# A minibinder for a Bacillota YtkA-like protein

The starting design is an 82-residue helical minibinder that lays its first and third helices across the strands and loops of a YtkA-like domain-containing protein from Bacillota. All structures and binding outcomes here are computational estimates, and none has been measured.

Target sequence: MVRKWILAGLFLMAASLFAGCGKQETAAVKPAKMVKVQLIVPKTADAGTNIPLKAVVTQGKEKVDDADEVKFEIWKENSDKNSSMLEAKHDQHGIYTAKTVIKEPGTYTVQVHVTARKMHVMPKTDLSVN

Starting design: SEEERERRREELRKHLRQNIQFIREQIELSQNNSPEAQQIKEELRQLIQEAEEFDQQEDNEYQDYNDMFDRLEKVMERFQAQ

Backbone model:
């Protein structure tokens, strides 16, 4: 039995342990989920009253508290020439709000523009003002 | 005014390009290679090409932008549901 073989075997096992270190060489960047925005606007409102506007911004299960921009755009149906833009206030837990008053009866579109997590998402809904 | 419409159009173009770049990055990061995932990735690539051709047009209307954003979002949601 040659002592050289025993020492060489132990050295190889030690080298294997170094090579076998579970290097996660990649901080694997997973695909990001799409930001989702729930636009909450009353279906109807009376002219001249306060109208609450709300956007709930999420990404997967995360509430997005750090949107770069949240603005509500409002215009009368079949015209995008004379829209108004309202900057939203961050409340808490991914909730962004604004208030507006519409003096002229009609059908309006409310669209929220959200820029967050390198995305722009802009759902819209209708609002009837009596 | 025409100036306000052009400013709004440029803002929509900026946002469209931002979404195109985001989606392109997510396709590259995906490690799901199932046949279904590959089909949706190809659908996204084709829609991105259409969106880039749309972006080169000078007189796109607001509704055309809104339609393009909706189409991109819908396919992206299907992609992420895998």
């Amino acid at each position: 039995m040659v002592r050289k073989w025993i020492l060489a075997g132990l050295f190889l096992m030690a080298a294997s342990l170094f090579a076998g270190c579970g290097k996660q060489e990649t901080a694997a960047v997973k695909p990001a989920k799409m930001v989702k925005v729930q636009l909450i606007v009353p279906k109807t409102a009376d002219a001249g009253t306060n109208i609450p506007l709300k956007a709930v911004v999420t990404q997967g299960k995360e509430k997005v508290d750090d949107a770069d921009e949240v603005k509500f755009e409002i215009w009368k149906e079949n015209s995008d020439k004379n829209s108004s833009m309202l900057e939203a206030k961050h409340d808490q837990h991914g909730i962004y709000t604004a208030k507006t008053v519409i003096k002229e009866p009609g059908t309006y579109t409310v669209q929220v523009h959200v820029t967050a997590r390198k995305m722009h998402v802009m759902p819209k809904t209708d609002l009837s003002v009596n | 005014s025409e100036e306000e419409r052009e400013r709004r159009r440029e803002e929509l173009r900026k946002h469209l390009r931002q979404n195109i770049q985001f989606i392109r990055e997510q396709i590259e990061l995906s490690q799901n290679n199932s046949p279904e995932a590959q089909q949706i990735k190809e659908e996204l690539r084709q829609l991105i090409q259409e969106a880039e051709e749309f972006d080169q047009q000078e007189d796109n209307e607001y509704q055309d932008y809104n339609d393009m954003f909706d189409r991109l979002e819908k396919v992206m949601e299907r992609f992420q549901a895998q």

On binder helix 1, Phe22, Gln26 and Leu29 follow the target's Val29 to Met34 loop, His15 and Asn19 hydrogen-bond to target His120, and Arg8 forms a salt bridge with target Glu73. On helix 3, Tyr62 and Asn66 hydrogen-bond to target Gln111, Phe69 covers target His120 and Met122, and Met76 and Gln80 meet target Met34. Every swap is made in the binder, on the running best.

## Gln26 to Met, Leu29 to Met, Tyr62 to Gln

Relative to the start, these swaps make the predicted interaction neither stronger nor weaker. Met26 loses the backbone hydrogen bond to target Ala32, and Met29 leaves the loop. Gln62 trades packing on target Trp75 and Asp80 for a hydrogen bond to target Glu73, which may compensate. The start remains the running best.

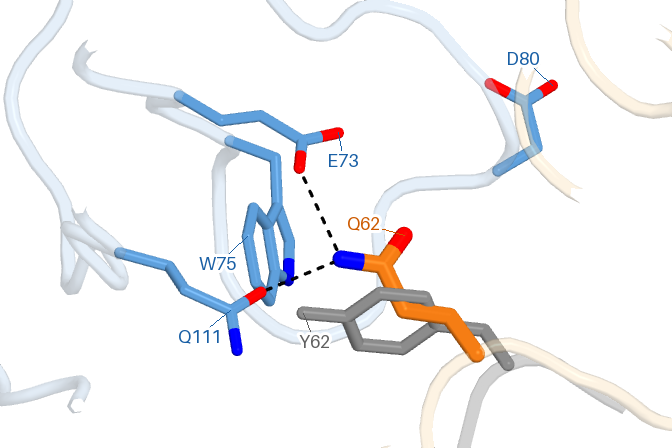
Tyr62 (gray) to Gln (orange), with target Glu73, Trp75, Asp80 and Gln111 in blue. Here and below, any dashes link polar atoms that lie close in one sampled model; the text counts only contacts that most of the models share.

## Glu73 to Lys, Gln80 to Leu

With this pair, the modelled binder appears to bind less tightly. Binder position 73 only grazes the target either way. Leu80 still lies against target Ala32 and Met34, but its side chain cannot hydrogen-bond to their backbone as glutamine does, a plausible cost. Neither swap is kept.

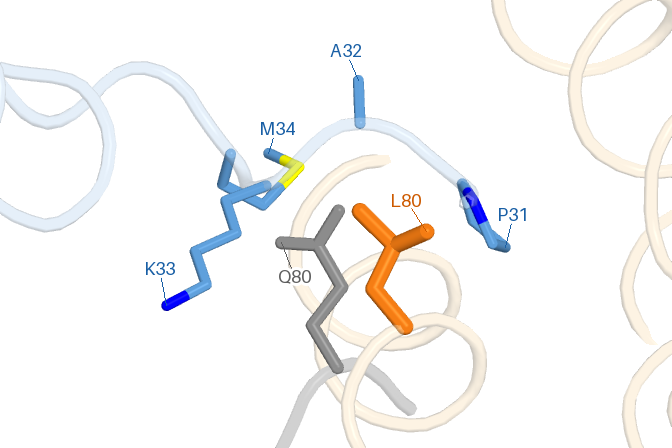
Gln80 to Leu beside target Ala32, Lys33 and Met34.

## Ser30 to Asn

The predicted interface after Ser30 to Asn is plausibly more stable. This loop serine just brushes target Pro31, and asparagine makes no lasting contact, so the contacts do not explain the gain. The design becomes the running best.

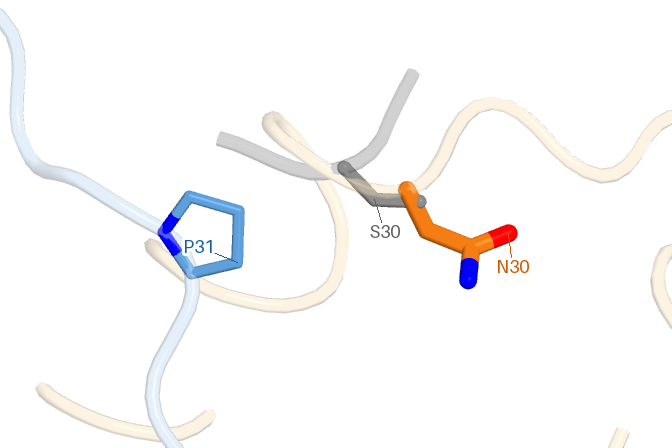
Ser30 to Asn near target Pro31.

## Arg8 to Tyr, Phe22 to Ile

After these swaps, the binder is expected to bind far more loosely. Tyr8 loses the salt bridge to target Glu73 and the hydrogen bond to target Ser83. The shorter Ile22 no longer reaches target Ala32 and Met34, and the binder shifts. Either swap could be responsible, and both are dropped.

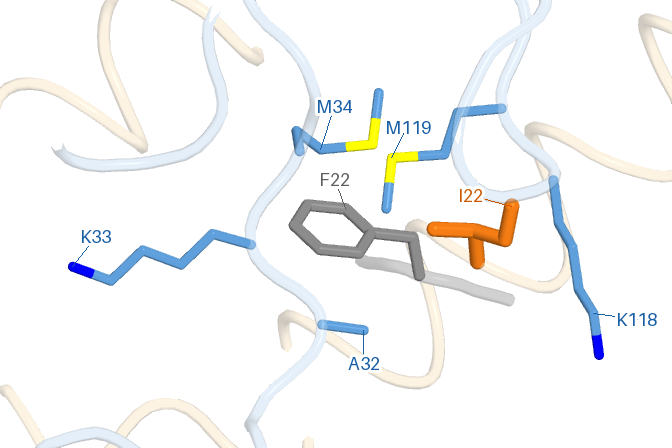
Phe22 to Ile among target Ala32, Met34, Lys118 and Met119.

## Phe22 to Met, Phe69 to His, Gln80 to Val

The computed outcome of this trio is a loss of binding. Met22 gives up target Ala32, Val80 loses glutamine's hydrogen bonds to the loop backbone, and His69 sets a more polar ring against target Met122. The binder also moves, further blurring the cause. None is kept.

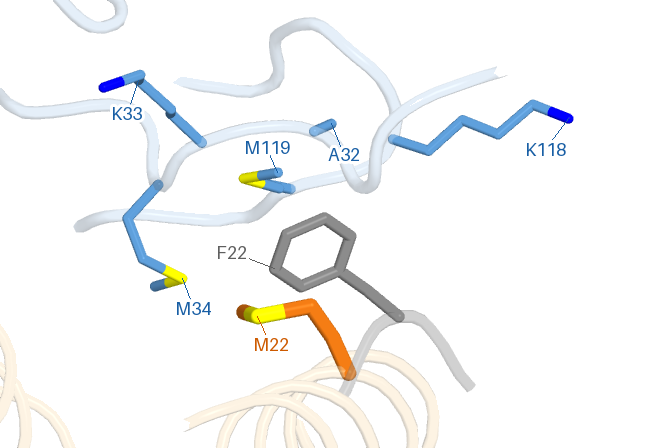
Phe22 to Met among target Ala32, Met34 and Met119.

## Gln18 to His, Glu25 to Arg

For this pair, the predicted verdict is strongly unfavorable. His18 keeps little of glutamine's packing on target Lys118, and Arg25 loses glutamate's contact with target Val29. Positive charge may also suit this lysine-bearing loop poorly. Both are discarded.

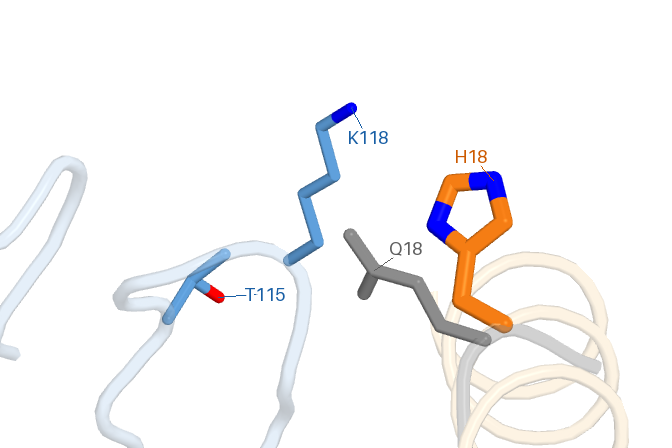
Gln18 to His near target Thr115 and Lys118.

## Asn66 to Leu

Relative to the running best, Asn66 to Leu weakens the predicted interaction. Leucine exchanges the hydrogen bond to target Gln111 for packing on target Met122, suggesting that the polar contact is worth more. Asn66 stays.

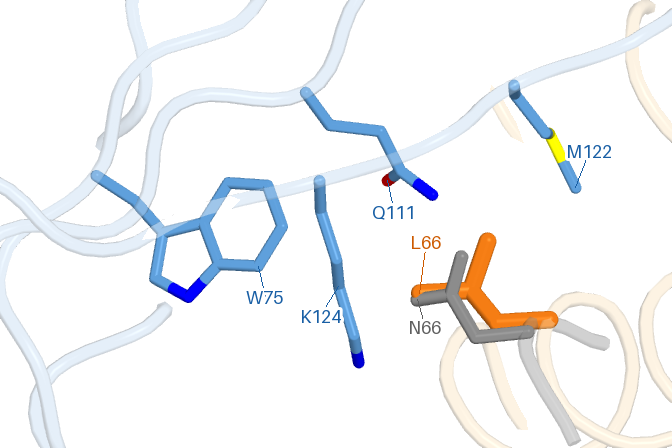
Asn66 to Leu near target Gln111 and Met122.

## His15 to Asp

With His15 to Asp, the modelled binder appears to bind just as tightly. Both side chains pack against target His120 and hydrogen-bond to it, so the ring seems dispensable. The running best is unchanged.

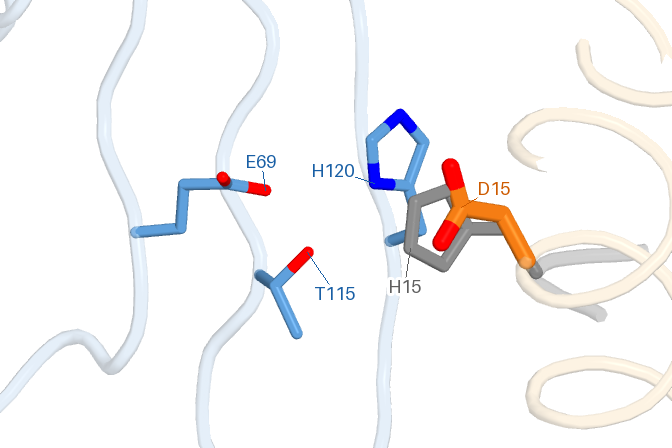
His15 to Asp with target Glu69, Thr115 and His120.

## Phe69 to Trp

The interface after Phe69 to Trp is predicted to be much less stable. Both rings rest on target Met122, while binder Gln18 loses target Lys118. The bulkier indole may fit poorly, though the contacts hardly explain so large a drop. Phe69 stays.

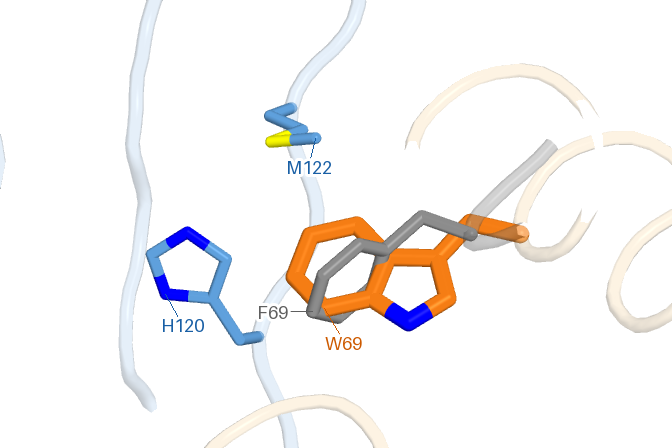
Phe69 to Trp beside target His120 and Met122.

## Leu12 to Met, Gln26 to Glu, Leu29 to Asn

After these swaps, the modelled binder likely binds far more loosely. Met12 preserves the contact with target Met122. Glu26, lacking an amide donor, loses the backbone bond to target Ala32, and Asn29 abandons target Val29, Lys30 and Pro31. Releasing this loop is the probable cost, and the design is set aside.

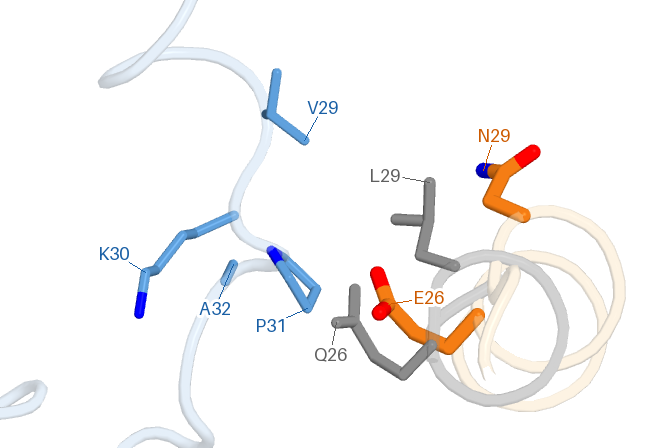
Gln26 to Glu and Leu29 to Asn along target Val29 through Ala32.

## Phe22 to Ser, Leu29 to Arg, Asn66 to Gln

The predicted outcome of this set is a large loss of binding. Gln66 retains the bond to target Gln111, but Ser22 and Arg29 only skim the target where hydrophobic side chains had packed. Binder Gln26 also loses its backbone bond, again implicating the target loop. Nothing carries forward.

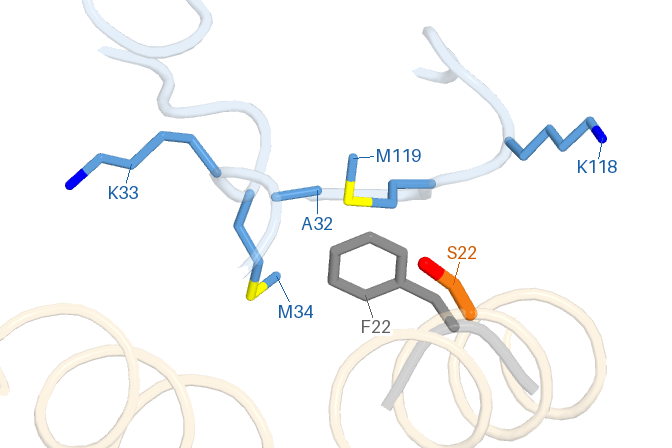
Phe22 to Ser among target Ala32, Met34 and Met119.

## Glu73 to Phe

For binder Glu73 to Phe, the computed verdict is neutral. The ring keeps the packing on target Met34 and adds target Val121, without evident benefit. The swap is not adopted.

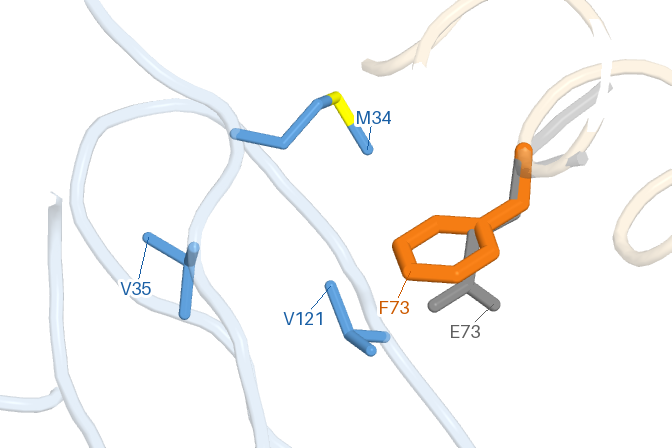
Binder Glu73 to Phe beside target Met34 and Val121.

## Gln18 to Met, Glu77 to Asp

Against the running best, this pair strengthens the predicted interaction. Met18 extends its packing beyond target Lys118 to Thr115 and Met119. Unlike Glu77, Asp77 forms a salt bridge with target Lys36, and binder Glu73 joins it. Packing and charge may both help, and both swaps carry forward.

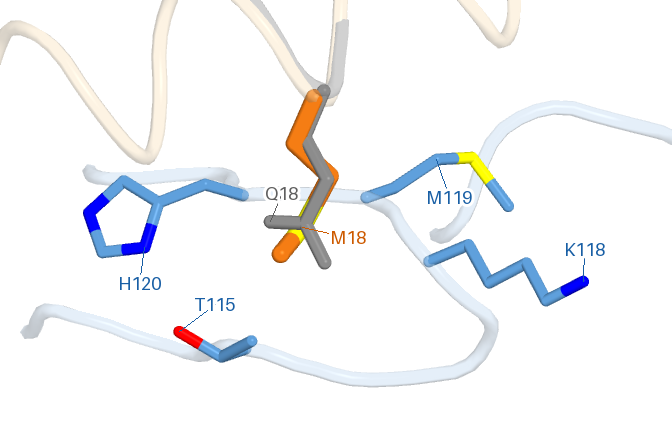
Gln18 to Met with target Thr115, Lys118 and Met119.

## Met18 to Leu, Gln26 to Val, Tyr62 to Phe

With these swaps, the binder is predicted to bind about as tightly. Leu18 loses target Thr115, Val26 loses the bond to target Ala32, and Phe62 leaves target Glu73, Trp75 and Gln111. The contacts do not explain why this is tolerated. The running best stands.

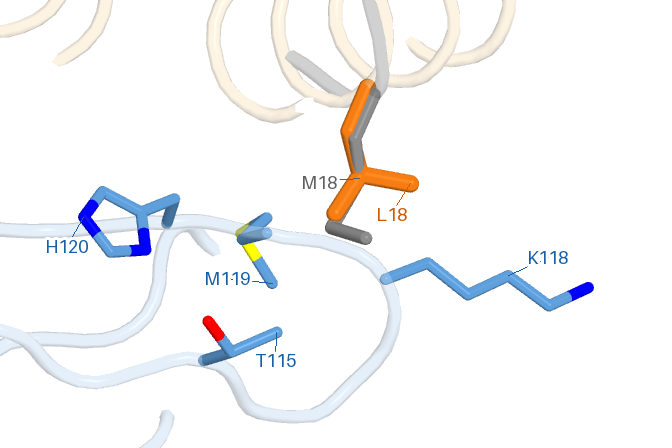
Met18 to Leu with target Thr115, Lys118 and Met119.

## Glu4 to Ser, Phe69 to Tyr, Glu73 to Val

The modelled interface after this trio is plausibly as stable as before. Binder position 4 stays off the target. Tyr69 gains a backbone hydrogen bond to target Met122 while Val73 forfeits the salt bridge to target Lys36, perhaps an even trade. None is kept.

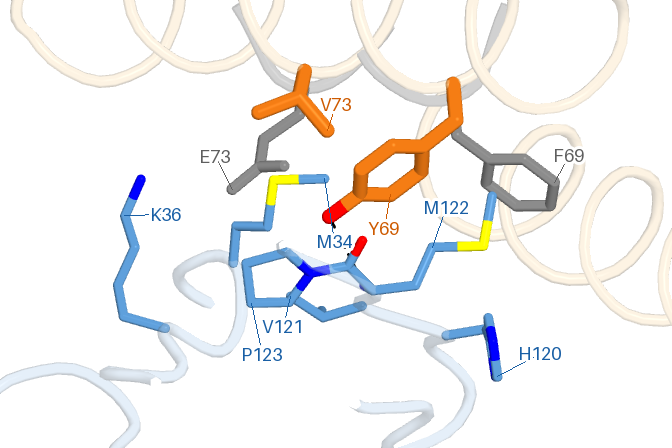
Phe69 to Tyr and Glu73 to Val with target Met34, Lys36, Val121 and Met122.

## Tyr62 to Phe, Asn66 to Arg, Glu73 to Leu

After these swaps, the binder is expected to bind tighter. Arg66 keeps the bond to target Gln111, adds salt bridges to target Glu73 and Asp80, and lies against target Trp75 and Lys124. Phe62 moves onto target Asp80 and Lys81, and Leu73 trades its salt bridge for packing on target Val121. A long cation plausibly suits the acidic patch, though arginine's share is not isolated. All three carry forward.

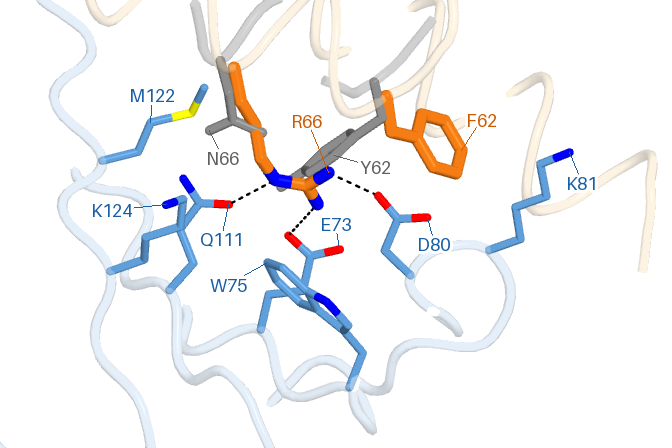
Asn66 to Arg and Tyr62 to Phe with target Glu73, Trp75, Asp80, Lys81 and Gln111.

## Asp55 to Leu, Met68 to Val, Met76 to Leu

The computed outcome of this set is a gain in binding. Binder positions 55 and 68 stay off the target, and Leu76 meets target Met34 as methionine does. Binder Phe22 regains target Met34, and binder Arg8 adds a backbone bond to target Lys81. The effect may be indirect, through repacking of the helices. This design becomes the running best.

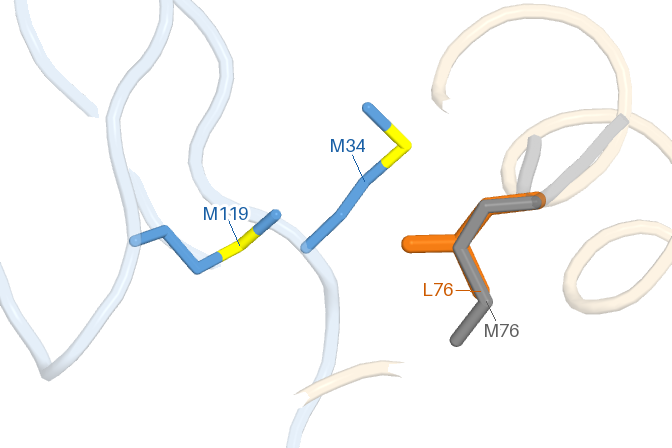
Met76 to Leu beside target Met34 and Met119.

## Met18 to Leu

For Met18 to Leu alone, the predicted verdict is neutral. Leucine holds target Lys118 and Met119 but not Thr115, suggesting that the last contact adds little. Met18 stays.

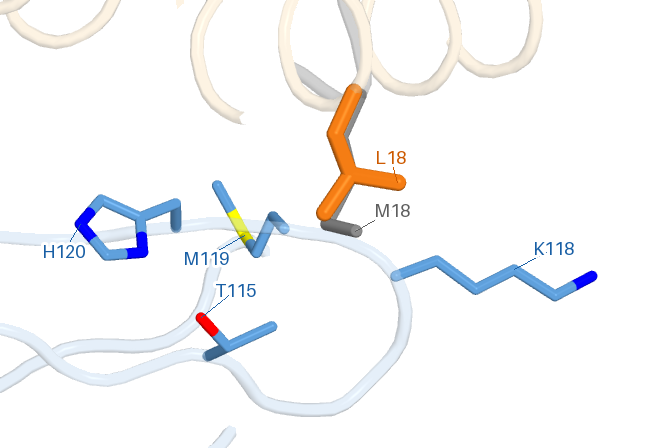
Met18 to Leu near target Thr115, Lys118 and Met119.

## Arg8 to Ser, Asp77 to Ile

Relative to the running best, this pair weakens the predicted interaction. Ser8 loses arginine's links to target Glu73, Asp80, Lys81 and Ser83. Ile77 still touches target Met34 but cannot pair with target Lys36. Either lost charge could matter, and neither swap is kept.

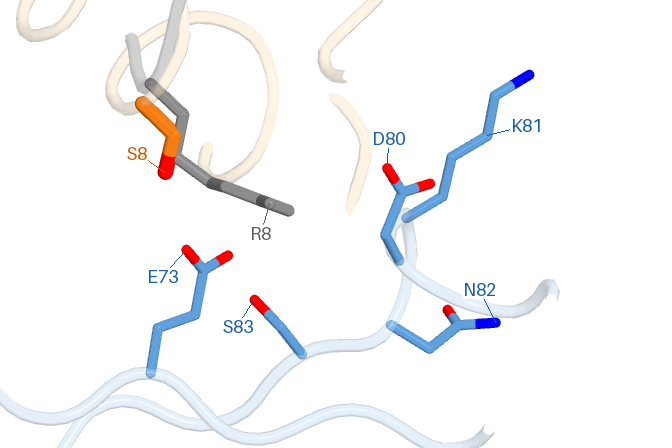
Arg8 to Ser with target Glu73, Asp80, Lys81 and Ser83.

## The final design and what the target wants

The best design carries Met18, Asn30, Leu55, Phe62, Arg66, Val68, Leu73, Leu76 and Asp77, and is predicted to bind far better than the start, with a confidently modelled interface.

Final design: SEEERERRREELRKHLRMNIQFIREQIELNQNNSPEAQQIKEELRQLIQEAEEFLQQEDNEFQDYRDVFDRLLKVLDRFQAQ

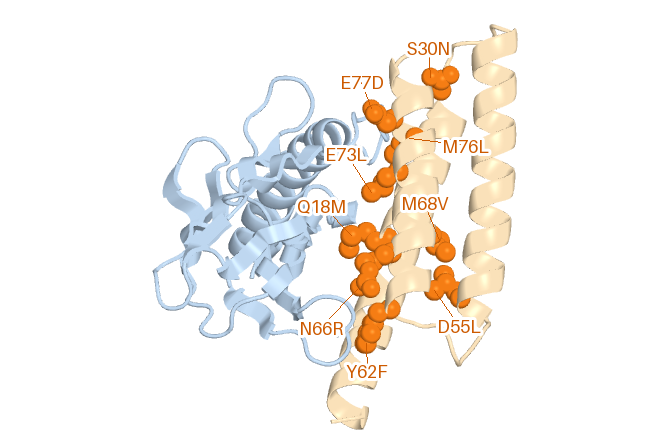
The final complex, with the target pale blue, the binder pale orange and side chains changed from the start as orange spheres.

The predictions favor a hydrophobic center over target Met34, Met119 and Met122: phenylalanine at binder positions 22 and 69, methionine or leucine at 18, and leucines at 12, 73 and 76. Binder Leu29, Gln26 and Gln80 hold the target's Val29 to Met34 loop through packing and backbone hydrogen bonds, although 26 and 29 tolerate some nonpolar replacements. At binder position 15, histidine or aspartate can partner target His120.

Around that center, they favor complementary charge, with binder Arg8 and Arg66 facing target Glu73 and Asp80, and binder Asp77 facing target Lys36. They disfavor tryptophan at binder position 69 and leucine at 66. On evidence from combined swaps only, they also argue against replacing binder Arg8, Phe22 or Gln80, putting polar residues at 29, or pairing His18 with Arg25.